A phenylalanine on one of the target's helices offers its aromatic ring to the binder, amid a patch of hydrophobic side chains bordered by acidic ones. The target is an ArnR1-like winged helix-turn-helix domain-containing protein from Vibrionales, and the binder is an 85-residue miniprotein.

Target sequence: MNRISKVQKEILLRLINGVFNGIQRVKSTHLNAAVNRKLGKTIHPNNFRTSCETLAERGLIVRTKEDFDWHINLTPEGFDKASEWLELVDSSL

Starting binder sequence: QKYIKFEIPLDGETMRFLVKSDGGSSSPSKKVIFANRNGPFYALQREQAIKKLEEILKELEKKPDTEEVREAKKKIKKILEILKQ

Here is the predicted structure of the unmutated complex.
Amino acid sequence: MNRISKVQKEILLRLINGVFNGIQRVKSTHLNAAVNRKLGKTIHPNNFRTSCETLAERGLIVRTKEDFDWHINLTPEGFDKASEWLELVDSSL
Amino acid sequence: QKYIKFEIPLDGETMRFLVKSDGGSSSPSKKVIFANRNGPFYALQREQAIKKLEEILKELEKKPDTEEVREAKKKIKKILEILKQ
Repeated sequence: MNRISKVQKEILLRLINGVFNGIQRVKSTHLNAAVNRKLGKTIHPNNFRTSCETLAERGLIVRTKEDFDWHINLTPEGFDKASEWLELVDSSL
Repeated sequence: QKYIKFEIPLDGETMRFLVKSDGGSSSPSKKVIFANRNGPFYALQREQAIKKLEEILKELEKKPDTEEVREAKKKIKKILEILKQ
């Protein structure tokens, strides 16, 4: 059973919320800033990158380099994992 | 915020729908996230989601009447009921 860190959980939650608002891909720097704001601390870029690389290795996100920036999006598996933390209504379960 | 999640297996793939609710009262607009194993995720407003689901249902009517197809139809009709409330 793979554990999901607090940072990794927040990354996935931020990504699924973005998709819901029509934002399917996010620049890594923007995601780092958003997660920092949510957690109330500054995550060193190297540590943030490592968290993203771990999530990608596990198949939960895709990291794509375009125009000199890394971009991040959920995979179907990442969507399923993030949805586990959403408040679900009983009628669909 | 509250969500309703549906998973619909079909043809070796699973269609996933997540319906966002604004707290249980009537809402003129509900967003639906459609996620497919092979494709990008989409955010659709209520009316767009209804149209998309009706298109999928129409395409399922063209397929052989297997148990898998019948179950997929049932789930899609349930989602449509919720969206049309």

All structures and binding effects described here are computed predictions, not measurements.

That phenylalanine is target F20. At the start, the binder meets it and target F79 with side chains from three strands, while a binder loop reaches toward target V19 and L74. Each trial alters the running best and is compared with it, and substitutions carry forward only if they improve on it.

Trial 1. Is the predicted effect of binder substitution K20I on affinity positive, negative, or null?

Result: Negative. Binder K20, on the second strand, lies against target F20. With isoleucine there, the binder has no reliable placement on the target. A long, flexible lysine may suit this spot better than a branched hydrocarbon, even beside an aromatic ring.

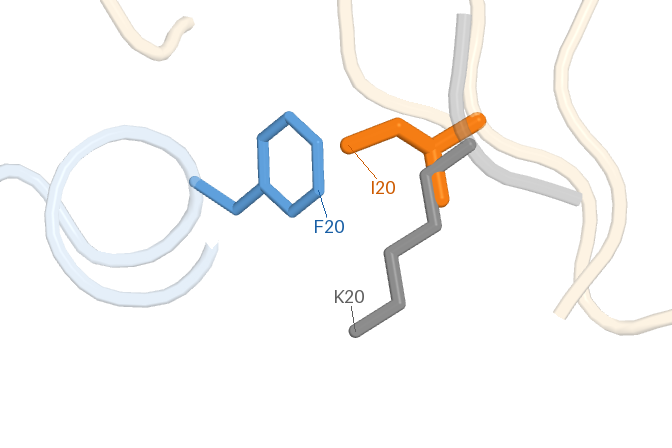
K20I is shown with target F20, with the old side chain in gray, the new one in orange and the target residue in blue. Throughout, dashed lines are the polar contacts of just the one model drawn; the description keeps to bonds found in a majority of the models.

Trial 2. Is the R16N variant predicted to hold on to the target more tightly?

Result: Seemingly not; its grip loosens. Binder R16, on the second strand, touches target F79 and forms a salt bridge with target D80. The asparagine variant yields no dependable bound structure. Short and neutral, asparagine probably lacks both the reach and the charge to engage D80.

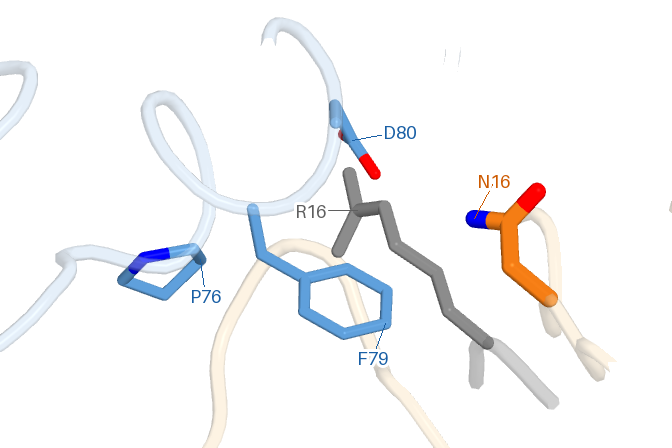
R16N is shown with target P76, F79 and D80.

Trial 3. Say whether K30Y together with A35Q raises predicted binding.

Result: It does. Both positions lie on the binder's third strand. Position 30 has no lasting target contact as either lysine or tyrosine. A35 rests against target F79, whereas Q35 only grazes target P76, and binder F41 loses its own contact with P76. These contacts do not explain the gain, and neither substitution can be credited alone. Both enter the running best.

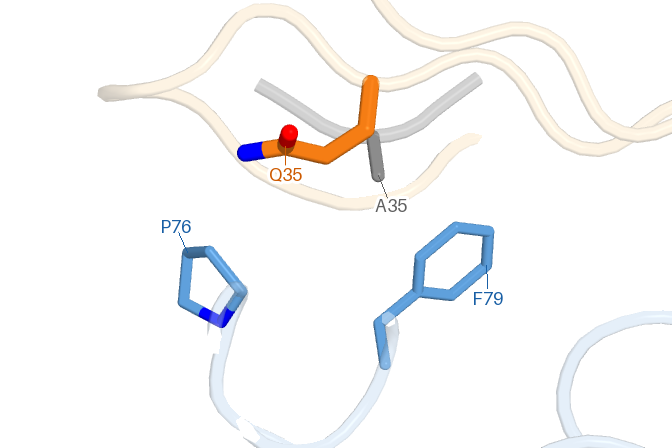
A35Q is shown with target P76 and F79.

Trial 4. Is the effect of V32L plus F41L on computed affinity positive, negative, or null?

Result: Negative. Binder F41, in a loop, nestles against target V19, L74, T75 and F79, and its backbone hydrogen-bonds to target Q24. Leucine keeps all of this except T75. On the third strand, V32L gives up a faint touch on target F20, while binder A43 gains contact with target V19. Either substitution, or both, could be responsible.

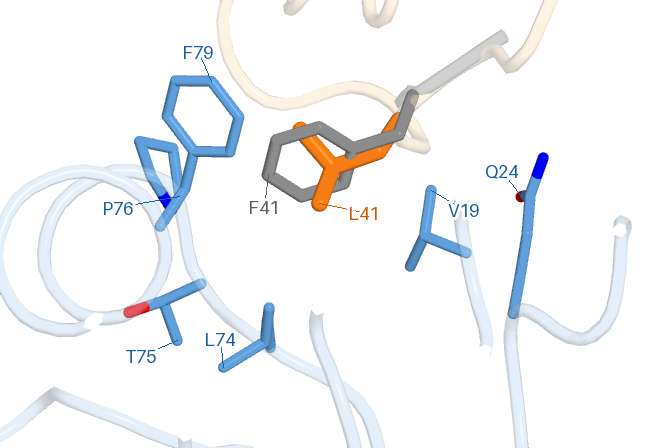
F41L is shown with target V19, Q24, L74, T75, P76 and F79.

Trial 5. Does the R16K variant hold the target more tightly, as modelled?

Result: Seemingly yes. Lysine keeps the contact with target F79 and the salt bridge to target D80, though here it sits less snugly against D80 than arginine does. Alongside R16N, this suggests that the position needs a long, positive side chain. The contacts do not show why lysine is preferred. R16K joins K30Y and A35Q in the running best.

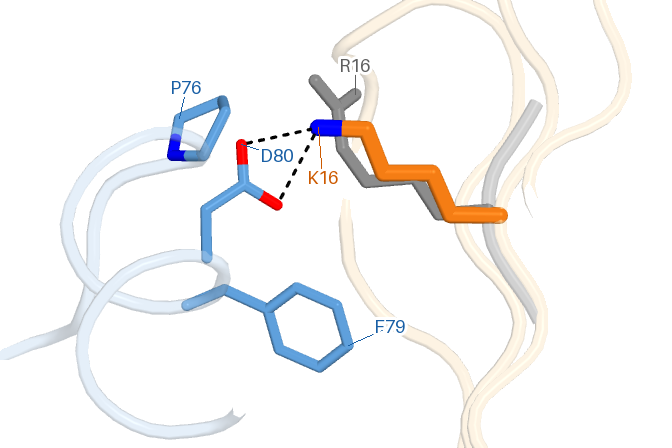
R16K is shown with target P76, F79 and D80.

Trial 6. Say whether K5Q raises computed binding.

Result: It doesn't; it lowers it sharply. Binder K5, on the first strand, forms a salt bridge with target D80 and both touches and hydrogen-bonds to target S83. The glutamine variant cannot be placed with confidence. Glutamine can donate hydrogen bonds but cannot form an ion pair, so the missing charge is a plausible cause.

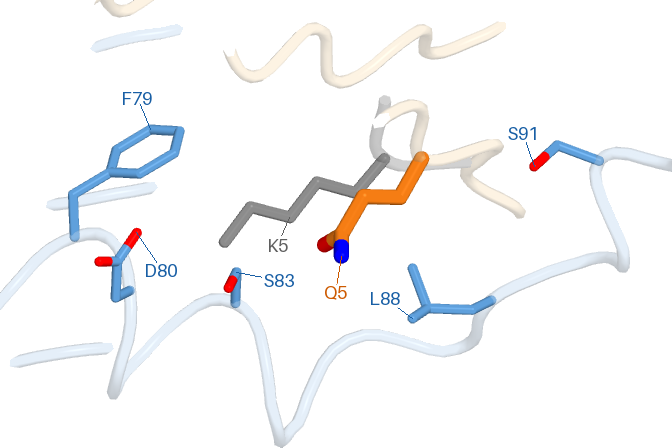
K5Q is shown with target F79, D80, S83, L88 and S91.

Trial 7. Is the expected effect of F41W on affinity positive, negative, or null?

Result: Strongly negative. Binder F41 fits among target V19, L74, T75 and F79, and with tryptophan no convincing complex emerges. The larger double ring may be too bulky for that space, although it is still aromatic and largely hydrophobic.

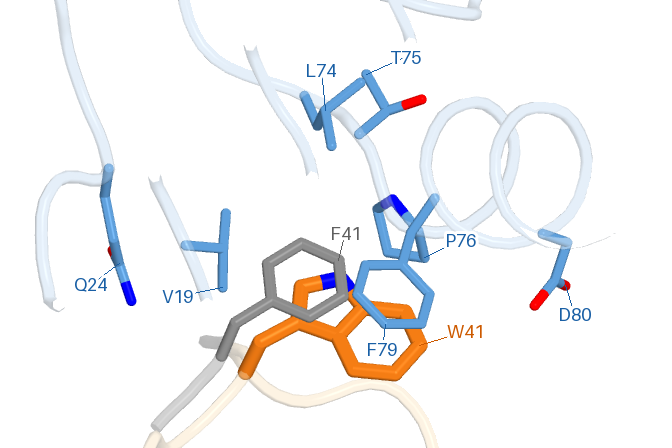
F41W is shown with target V19, Q24, L74, T75, P76, F79 and D80.

Trial 8. Is the K20Q variant expected to hold the target more tightly?

Result: Seemingly not; its grip loosens. Glutamine lies against target F20 as lysine does, while binder L18 trades contact with target I16 for target L86. Touching the ring therefore seems insufficient. Lysine's charge or longer hydrocarbon stretch may matter, though it has no salt bridge to the target here.

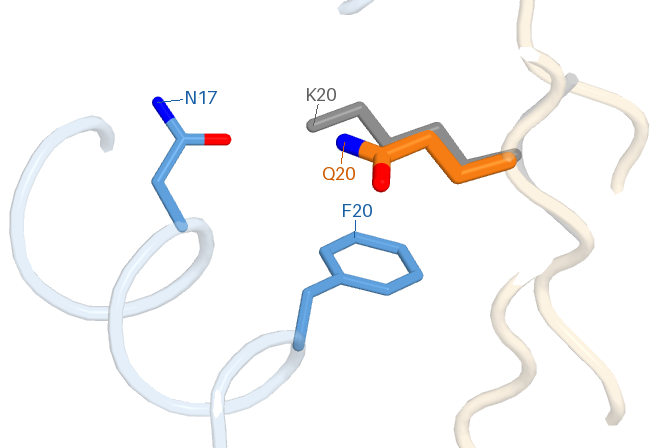
K20Q is shown with target N17 and F20.

Trial 9. Say whether K5H raises predicted binding.

Result: It doesn't; it lowers it greatly. Without the lysine that links to target D80 and S83, the binder's placement again becomes uncertain. Histidine is shorter and mostly uncharged at neutral pH, so this result, like K5Q, points to a need for positive charge at the end of a long chain.

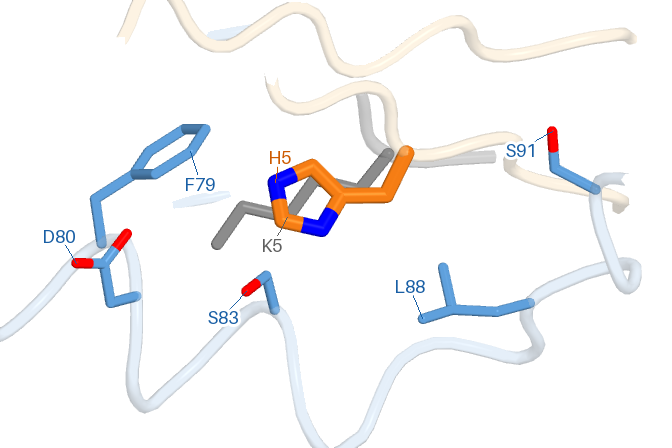
K5H is shown with target F79, D80, S83, L88 and S91.

Trial 10. Is the effect of R37G on modelled affinity positive, negative, or null?

Result: Strongly positive. Binder R37 sits in a loop and makes no persistent contact with the target, and glycine merely brushes target P76. So light a touch hardly explains the gain. Glycine permits backbone angles that other residues disfavor and may let the loop settle better, or removing a bulky, charged group may help. R37G is carried forward in the running best.

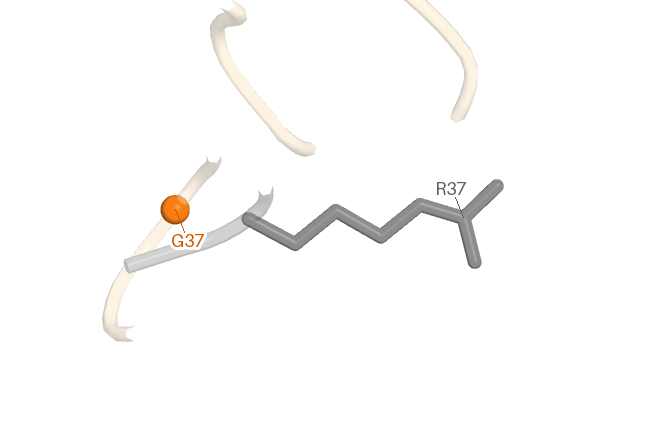
R37G is shown, with no target residue near enough to be drawn.

Trial 11. Is the K31I variant predicted to hold the target more tightly?

Result: Seemingly not; its grip loosens a great deal. Binder K31, on the third strand, leans on target F20 and hydrogen-bonds to target N21. Isoleucine keeps the ring contact, but its side chain cannot make that bond. The binder also shifts: its Y3 gains backbone hydrogen bonds with target E87 and V89, its K5 loses a backbone hydrogen bond to E87, and its L18 leaves target I16 and S83. Lysine's polar tip may help keep the strands aligned on the target.

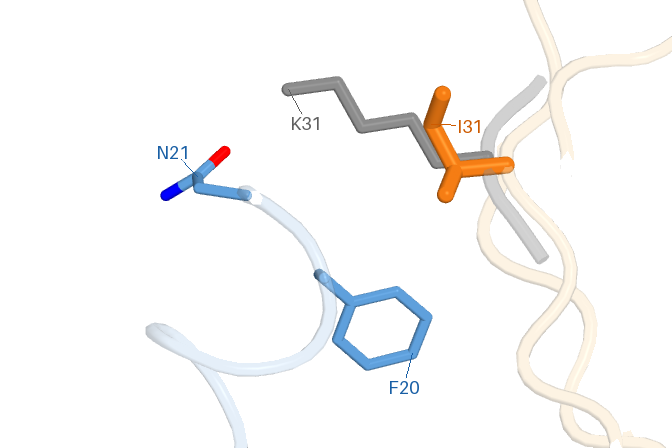
K31I is shown with target F20 and N21.

Trial 12. Say whether I33Y raises modelled binding.

Result: It doesn't; it lowers it steeply. Binder I33, on the third strand, sits among target V19, F20 and F79, in the middle of the hydrophobic patch. The tyrosine variant has no trustworthy bound arrangement. Its ring probably crowds the site, and its hydroxyl could be buried without a partner.

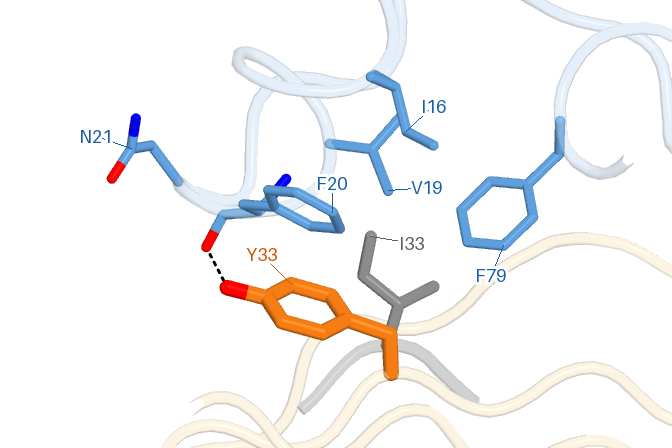
I33Y is shown with target I16, V19, F20, N21 and F79.

Trial 13. Is the predicted effect of K20T on affinity positive, negative, or null?

Result: Strongly negative. Replacing the lysine that lies along target F20 leaves the binding geometry unresolved. Threonine is short and, like isoleucine, branches next to the backbone. With isoleucine, glutamine and threonine all falling behind, the position appears to favor length and positive charge together.

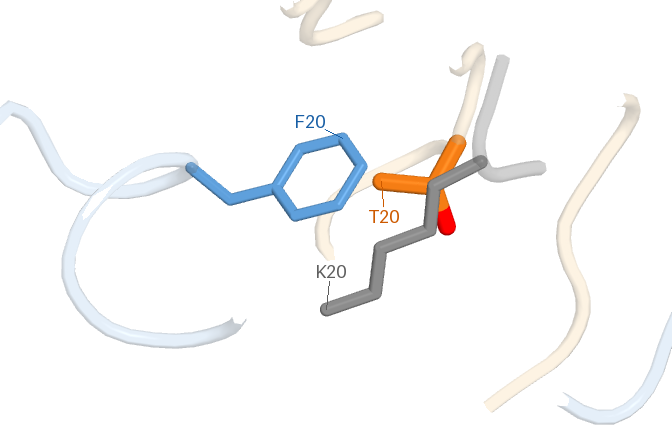
K20T is shown with target F20.

Trial 14. Does the F41V variant hold the target more tightly, as computed?

Result: Seemingly not; its grip stays similar. Valine retains target V19 and F79 and the backbone bond to target Q24, but no longer reaches L74 or T75. The binder repositions, bringing its K2 against target E87 and V89 and giving its Y3 a backbone hydrogen bond with E87. Meanwhile binder K5 loses its backbone bond to E87, binder L18 leaves target S83, and binder K31 leaves target F20. The gains may offset the losses, so a ring at position 41 seems dispensable. The running best keeps F41.

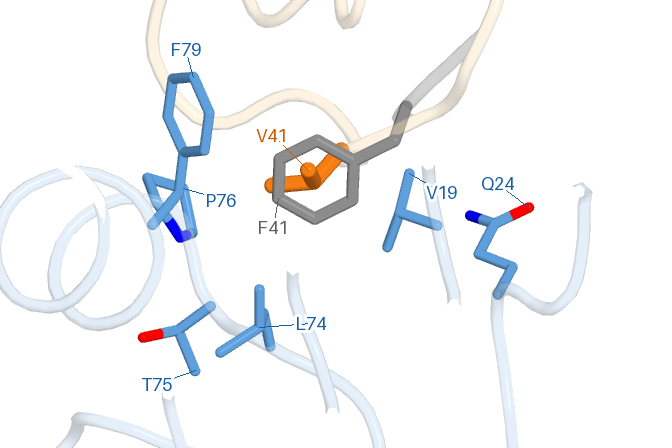
F41V is shown with target V19, Q24, L74, T75, P76 and F79.

Trial 15. Say whether Y3A combined with F41Y raises expected binding.

Result: It doesn't; it lowers it by a wide margin. Binder Y3, on the first strand, lies against target F20 and L86, and alanine removes its ring. F41Y adds a hydroxyl to the ring facing target V19, L74, T75 and F79. No reliable complex is obtained. Lost packing, crowding or both could be the cause, since neither substitution is tested alone.

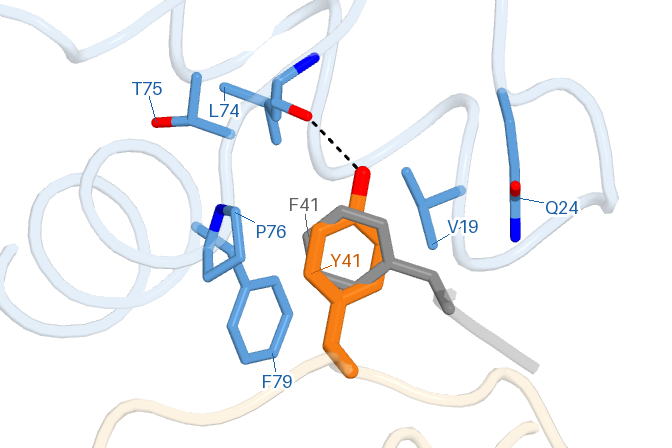
F41Y is shown with target V19, Q24, L74, T75, P76 and F79.

Trial 16. Is the effect of I33T plus F41L on computed affinity positive, negative, or null?

Result: Strongly negative. Binder T33 still meets target F20 and F79 but loses V19. Binder L41 keeps target F79 and the backbone bond to Q24 but loses V19, L74 and T75. As the binder moves, its K2 reaches target V89 and its Y3 gains backbone bonds with target E87 and V89. Its K5 loses packing against target S83 and the backbone bond to E87, and its E7 moves away from the like charge of target D80. Thinner hydrophobic contact plausibly outweighs the gains, though the effects of the substitutions cannot be separated.

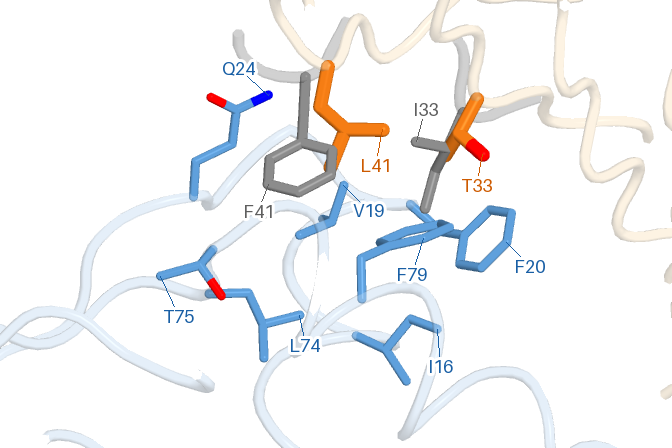
I33T and F41L are shown with target I16, V19, F20, Q24, L74, T75 and F79.

The best design overall is the one from trial 10. It carries R16K, K30Y, A35Q and R37G, and its predicted binding is far better than that of the start.

Final binder sequence: QKYIKFEIPLDGETMKFLVKSDGGSSSPSYKVIFQNGNGPFYALQREQAIKKLEEILKELEKKPDTEEVREAKKKIKKILEILKQ

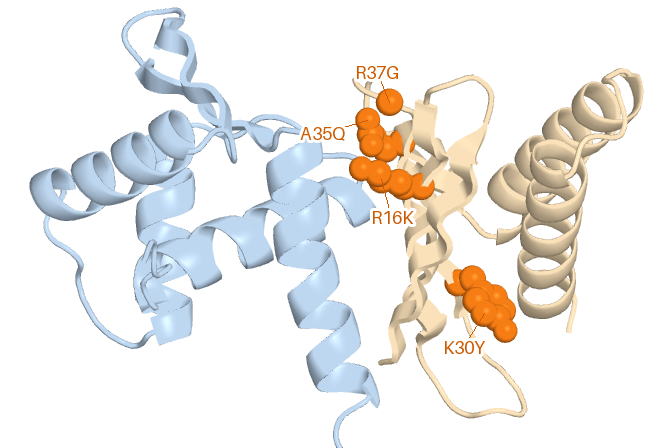
The whole final complex is shown with the target in pale blue, the binder in pale orange and the side chains that differ from the start as orange spheres.

Against this target, the predictions favor a binder that covers the hydrophobic patch around target V19, F20 and F79 without overfilling it. Binder Y3, L18, I33 and F41 provide that cover. Position 33 suits isoleucine far better than tyrosine. Position 41 accepts phenylalanine or, with a shifted fit, valine, while tryptophan is best avoided. Leucine and tyrosine at 41, threonine at 33 and alanine at 3 appear only in unfavorable pairs, so their individual costs are uncertain.

Around the patch, the predictions favor lysines, which combine a hydrocarbon stem with a charged tip. Binder K5 and K16 pair with target D80, K5 also bonds to target S83, and binder K20 and K31 flank target F20, with K31 reaching target N21. Every neutral replacement tried at these positions lowers predicted binding. Near target P76, the predictions favor glycine over arginine at binder position 37, and they favor Q35 when accompanied by Y30, although direct contacts explain little of either gain.